The target is a DJ-1 family glyoxalase III from Helicobacter.

Target sequence: MKNVMVILANGFEEIECIAVVDVLRRAGSNVALVSISNSLEVTSQGNVKVVADKLLSNVSADSIDAVVLPGGYGGVMGMMESNELSSIVSNIHKKGKIISAICAAPLFLDKLDILGELQFTCYPSVKENIKAKNYTAIKPVIHDKNIITSQGPATALEFGLYLASILEGSDVSKSIREGMLHA

Starting binder sequence: QYYPIKILKPEEAKFYSLNGLEVILGYYERQLKKMKEEGGVDPELVKEFKEAKKMTEEYIKEKEEELAQ

In silico complex, binder last:
Amino acid sequence: MKNVMVILANGFEEIECIAVVDVLRRAGSNVALVSISNSLEVTSQGNVKVVADKLLSNVSADSIDAVVLPGGYGGVMGMMESNELSSIVSNIHKKGKIISAICAAPLFLDKLDILGELQFTCYPSVKENIKAKNYTAIKPVIHDKNIITSQGPATALEFGLYLASILEGSDVSKSIREGMLHA
Amino acid sequence: QYYPIKILKPEEAKFYSLNGLEVILGYYERQLKKMKEEGGVDPELVKEFKEAKKMTEEYIKEKEEELAQ
């Protein structure tokens, strides 16, 4: 059973966040919704309110197997302003644990210099602001070393299913895909 | 220290709620305040953030007018 931290920031993309949480919990992962603000109540870019499981200030990075960074420009901008999140994600990355980001969230990885020469994807218009050069959109999910990236809301279920296959196994992920009626 | 972020295109902004646009505006406002307090920031970078703030304010005004119908 893997420990997964899903980051919540005001302005997050609700499909990208909830689809991943839903899939990974079906897979048997221990998934925590973690607010980067001082409130457990977090509001999406579409004005949906979600209650986080804990605050980032209450998280120990030592036990984290994977971090999931949902998109939403507002949410990603909040991540950019969080020195605490930057420190925790950099630490988890240095340990070789899974760092994953979807939509606009690869901007945060680029800010941390995590993308480097690795292949990645993102929301297409976001690539204009990313310094890393090895962007590709050939697949809905791109996996290079310990970095997993995806494109946007319509690829969020595939992103979650891919993460489930890496964290809990391909047979588990296949069963969830079938149960969720995903082609 | 100041990471340049693209200005939302009109077609992208229309999919944001008023709250979503206000979160984005708040980011640009905080970054510009930090740039002014720090001083010595590249003028072109300051200009990019000012343009982004202005465009976001325009999107908010348009959204407010739309919701007032």

All structures and binding effects here are computed estimates, still to be confirmed by experiment.

## Variant 1: K6Q/R30L

Taken alone, the K6Q/R30L variant is predicted to bind far less tightly than the starting design. In the starting binder, loop residue K6 lies against target S125 and hydrogen-bonds through its backbone to N129, while R30, in helix 2, forms a salt bridge with target E81. Leucine cannot keep that bridge, but the variant has no reliable placement to inspect.

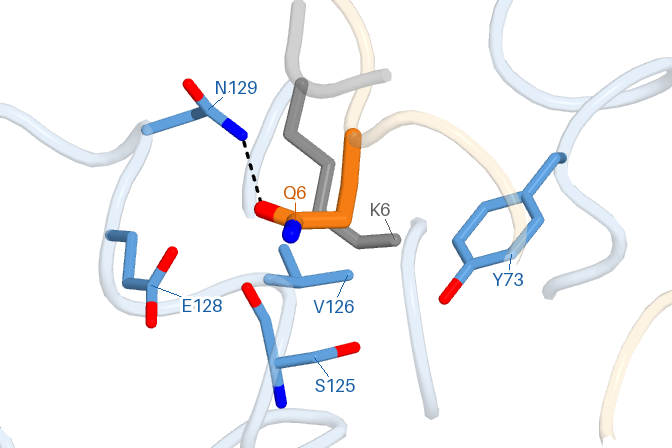
K6Q near target S125 and N129, with the old side chain gray, the new one orange and target residues blue. Throughout, dashed lines are the polar contacts of just the one model drawn; only those that persist from model to model count as bonds in the text.

## Variant 2: Y3E/G20P

Once Y3E/G20P is made, the modelled interaction is severely undermined. The binder's Y3 rests on target M80, L107, D110 and K111 and hydrogen-bonds to D110 and the N129 backbone; G20 only grazes target Q45. No trustworthy complex emerges. Glutamate beside D110 could be repelled, and proline could disturb helix 2.

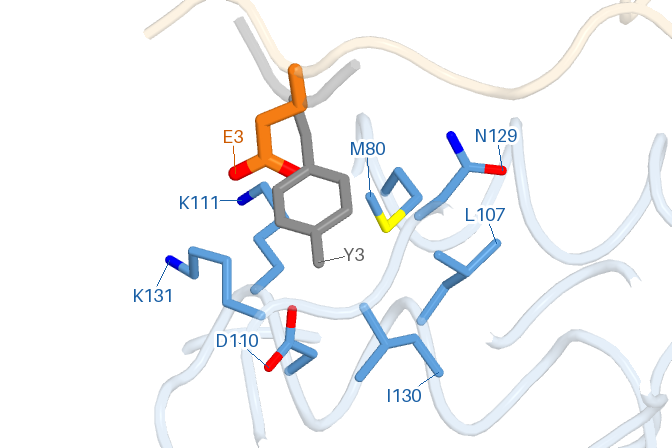
Y3E with target M80, L107, D110 and K111.

## Variant 3: I5F/A52S

If I5F/A52S is introduced, predicted binding improves, and both changes carry forward. In the binder's opening loop, I5 touches only target M77, whereas F5 reaches Y73, V76, M77, M80 and L107. Covering this hydrophobic patch plausibly outweighs the lost bonds from Y3 to target D110 and K6 to target N129. Position 52, in helix 3, makes no lasting target contact, though its contribution is not tested separately.

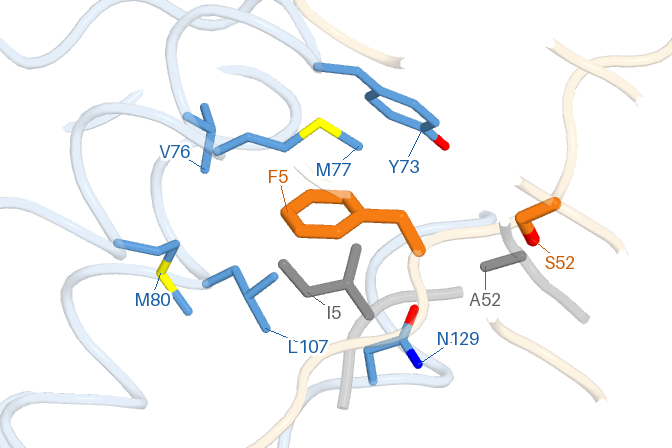
I5F/A52S, with target Y73, V76, M77, M80 and L107.

## Variant 4: Y3K/G20S

Here's my read on Y3K/G20S: probably a large loss in predicted affinity against the best design so far. The binder gives up the Y3 ring on target M80 and L107, and the glycine skimming target Q45. Again the placement is too uncertain to interpret. Neither charge has helped at position 3, suggesting the ring matters, but G20 changes both times.

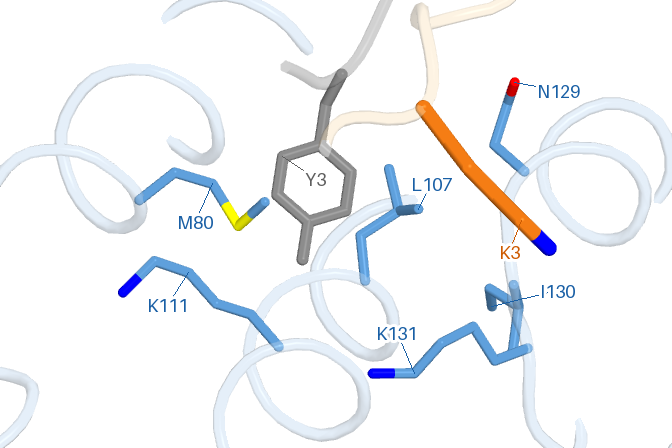
Y3K with target M80, L107 and K111.

## Variant 5: Y16Q/N19E

The Y16Q/N19E variant is expected to bind more tightly, and becomes the best design so far. In the loop before helix 2, Q16 keeps the tyrosine's contact with target Q45 and adds a hydrogen bond, a natural pairing for amides. Binder position 19 moves from target T43 to N47, and K6 regains its backbone bond to target N129. Either change could be responsible.

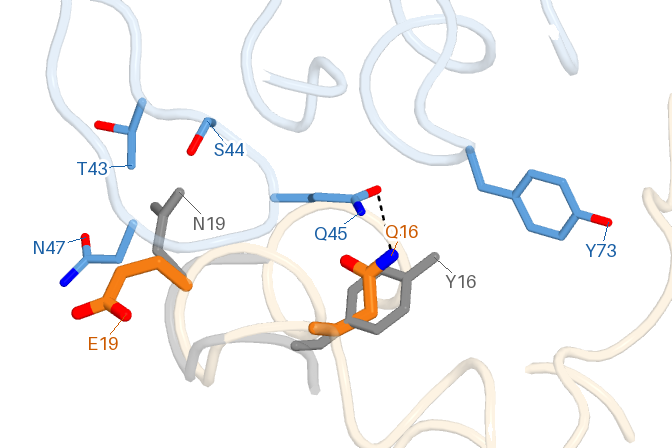
Y16Q/N19E with target T43, Q45 and N47.

## Variant 6: I7A

Once I7A is made, the computed interaction is strengthened, and the change is kept. The binder's I7 has no steady target contact, and A7 merely brushes target Y73. The gains lie nearby: Y3 settles against target D110, K9 forms a salt bridge with target E128, and E12 meets target Y123. I infer that the smaller side chain lets the loop seat better.

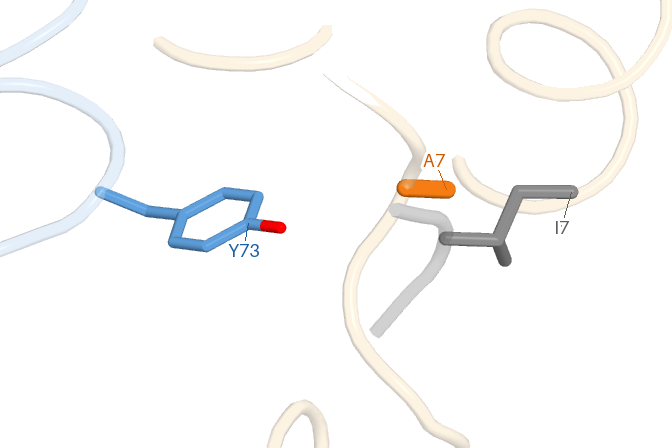
I7A beside target Y73.

## Variant 7: Q16Y/Y28H

If Q16Y/Y28H is introduced, predicted binding weakens sharply. Local contacts do little to explain it: Y16 still hydrogen-bonds to target Q45, and H28, in helix 2, still touches target M77, though histidine offers a smaller, more polar face. Farther away, the binder's opening loop loses its links to target D110, N129 and E128.

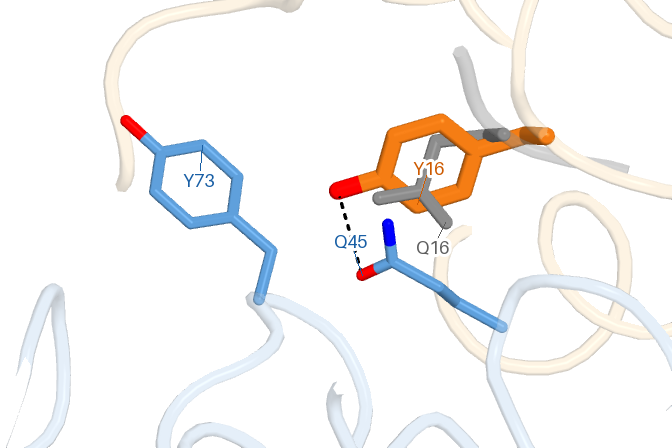
Q16Y with target Q45 and Y73.

## Variant 8: K6R/E12W

My read on K6R/E12W is a probable loss in predicted affinity. The binder's R6 keeps the backbone bond to target Y73 but bonds to N129 through its side chain instead of its backbone. In helix 1, W12 still contacts target Y123 but loses glutamate's hydrogen bond to S125. Extra bulk may be a poor exchange for those polar contacts.

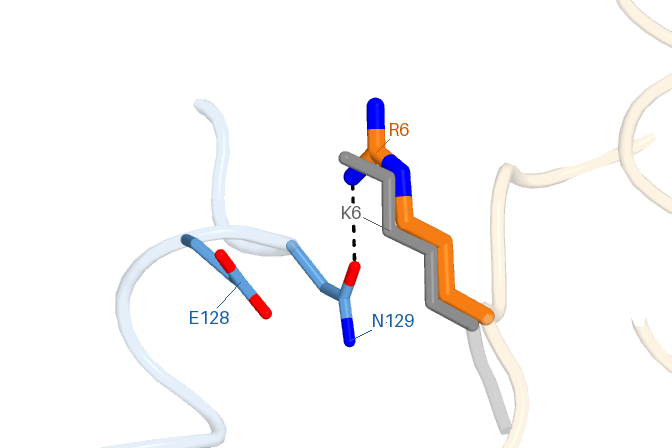
K6R with target E128 and N129.

## Variant 9: F5L/Y27M

The F5L/Y27M variant may well bind less tightly in the model than the best design so far. The binder's L5 retains target Y73, M77 and M80 but falls short of V76 and L107, and the neighbouring links to N129, E128 and Y123 disappear. M27, in helix 2, keeps the tyrosine's partners, target M77 and E81. I suspect the underfilled patch, though both aromatic rings go together.

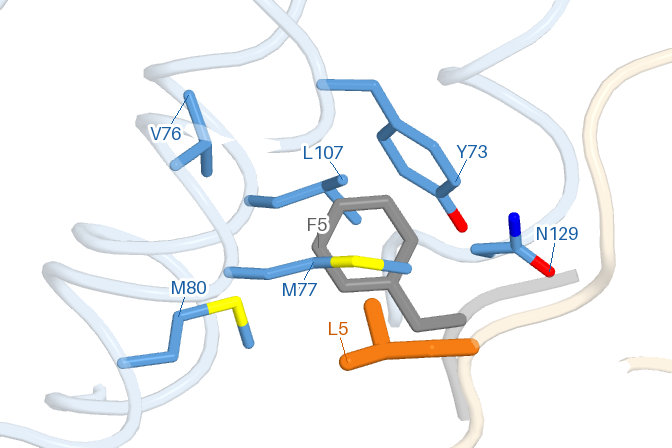
F5L with target Y73, V76, M77, M80 and L107.

## Variant 10: Q16Y/V23F

With Q16Y/V23F made, the predicted interaction is badly undermined. This time the binder's Y16 touches target Q45 without a hydrogen bond. In helix 2, V23 fits against target N10 and G74, whereas F23 leaves G74 and extends to G11 and T43, perhaps for lack of room. Bonds from the opening loop to target D110 and N129 also go.

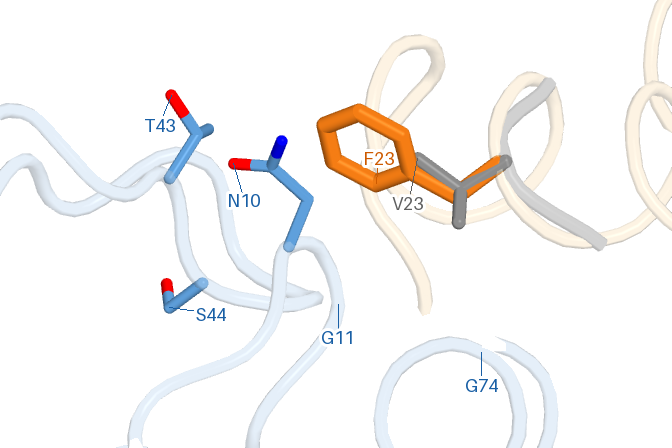
V23F with target N10, G11, T43 and G74.

## Variant 11: G20A/R30K

If G20A/R30K is introduced, binding is expected to weaken. The binder's K30 preserves the salt bridge to target E81, and A20 makes fuller contact with target Q45 than glycine does. However, E19 leaves target N47 and V23 leaves target N10. The added methyl may nudge this end of helix 2 away, although lysine may also be a poorer partner than arginine.

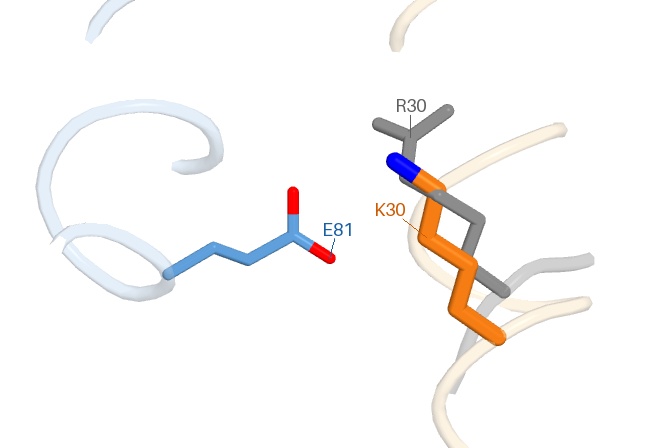
R30K with target E81.

## Variant 12: L8K/E19N

For L8K/E19N, I read a large loss in predicted affinity. The binder's loop residue 8 trades hydrophobic contact with target Y73 for a salt bridge to E128, and the shorter N19 only skims target T43, S44 and N47. Bonds from K6 to target Y73 and Y3 to target D110 are lost too. The new charge pair apparently cannot compensate.

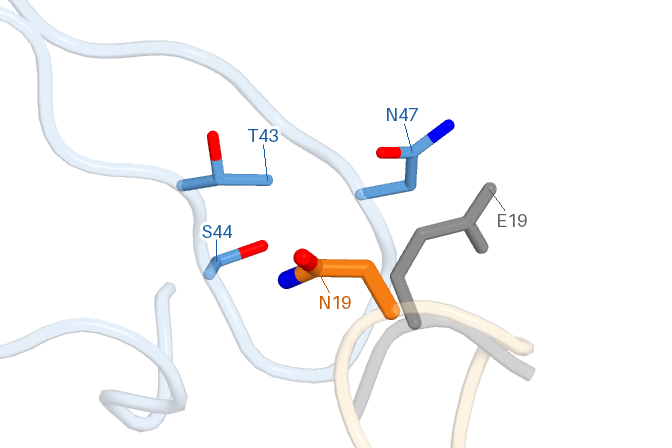
E19N with target T43, S44 and N47.

## Variant 13: Q16S/I24Q

The Q16S/I24Q variant is predicted to bind much less tightly than the best design so far. The binder's S16 loses steady contact with target Q45, presumably being too short. Q24, in helix 2, still touches target Y73 and M77, but puts a polar amide where isoleucine offers a hydrophobic match. K6 also loses its backbone bond to target N129.

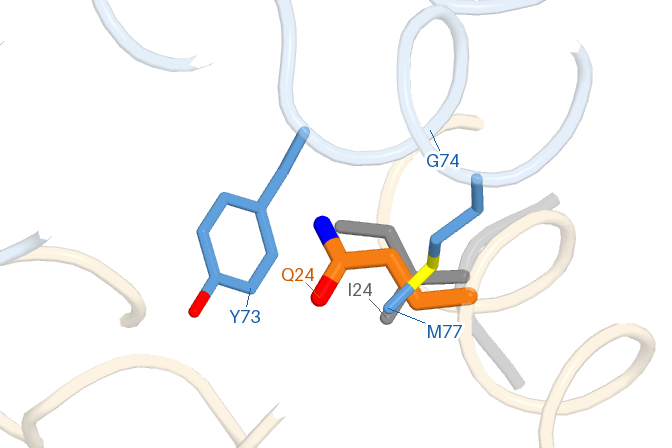
I24Q with target Y73, G74 and M77.

## Variant 14: R30V

Once R30V is made, the modelled interaction is greatly weakened, and here a single change is responsible. Short, uncharged valine hardly reaches target E81, so the salt bridge is gone. The binder's distant contacts with target N129, E128 and Y123 also vanish, suggesting that R30 helps position the whole binder.

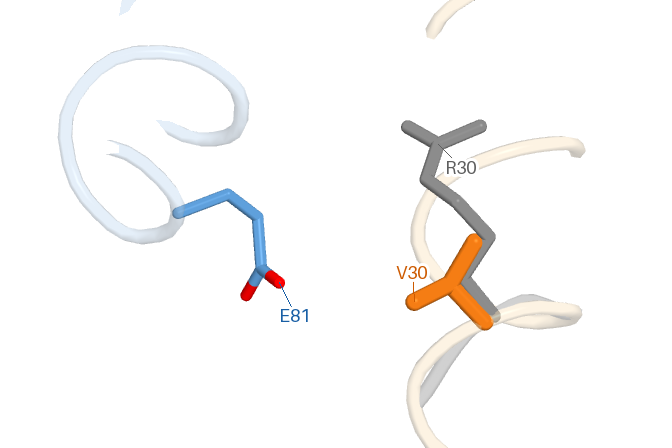
R30V with target E81.

## Variant 15: L8F/G20K

If L8F/G20K is introduced, predicted binding falls steeply. The binder shifts: residue 8 leaves target Y73 for N129, and K20 meets Y73 instead. F5 loses target Y73 and V76, K6 loses its bond to Y73, and the binder's E12 lands near the like-charged target E128. Either enlarged side chain could be forcing the move.

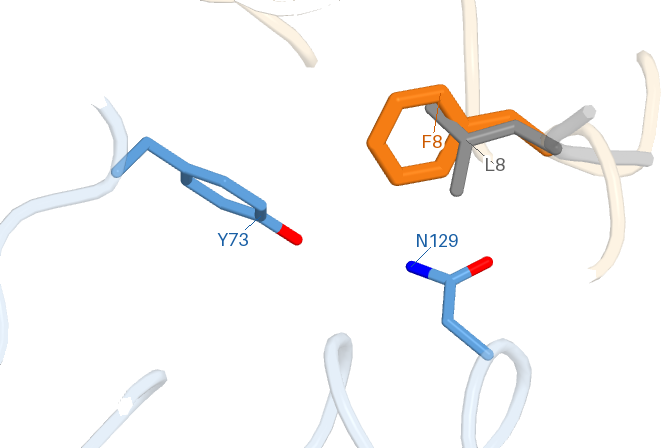
L8F with target Y73 and N129, the old binder superimposed on the new pose.

## The best design and what the target favors

The best design is variant 6, carrying I5F/I7A/Y16Q/N19E/A52S. It is predicted to bind far better than the starting design, with a confidently modelled interface.

Final binder sequence: QYYPFKALKPEEAKFQSLEGLEVILGYYERQLKKMKEEGGVDPELVKEFKESKKMTEEYIKEKEEELAQ

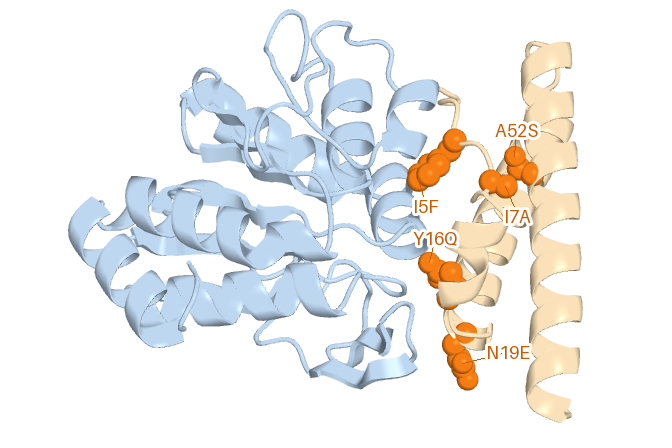
The whole final complex, with the target pale blue, the binder pale orange and the changed side chains as orange spheres.

The predictions favor hydrophobic cover for the target's Y73, V76, M77, M80 and L107. The binder supplies it with aromatic F5, flanked by Y3 and L8, and with I24, Y27 and Y28 from helix 2. Compact V23 suits target N10 and G74, and a small residue at binder position 7 seems to help the loop settle.

Around this core, they favor polar partners. Binder R30 and Q31 engage target E81, K9 pairs with target E128, and E12 bonds to target S125. Binder Q16 and S17 hold target Q45, E19 meets target N47, and the K6 backbone bonds to target Y73 and N129.

The predictions argue against losing the long, positive side chain at binder position 30. They also discourage charge at 3, a smaller residue at 5, replacing L8 or G20, bulk at 23 and polarity at 24, though those lessons come from paired changes and are less certain.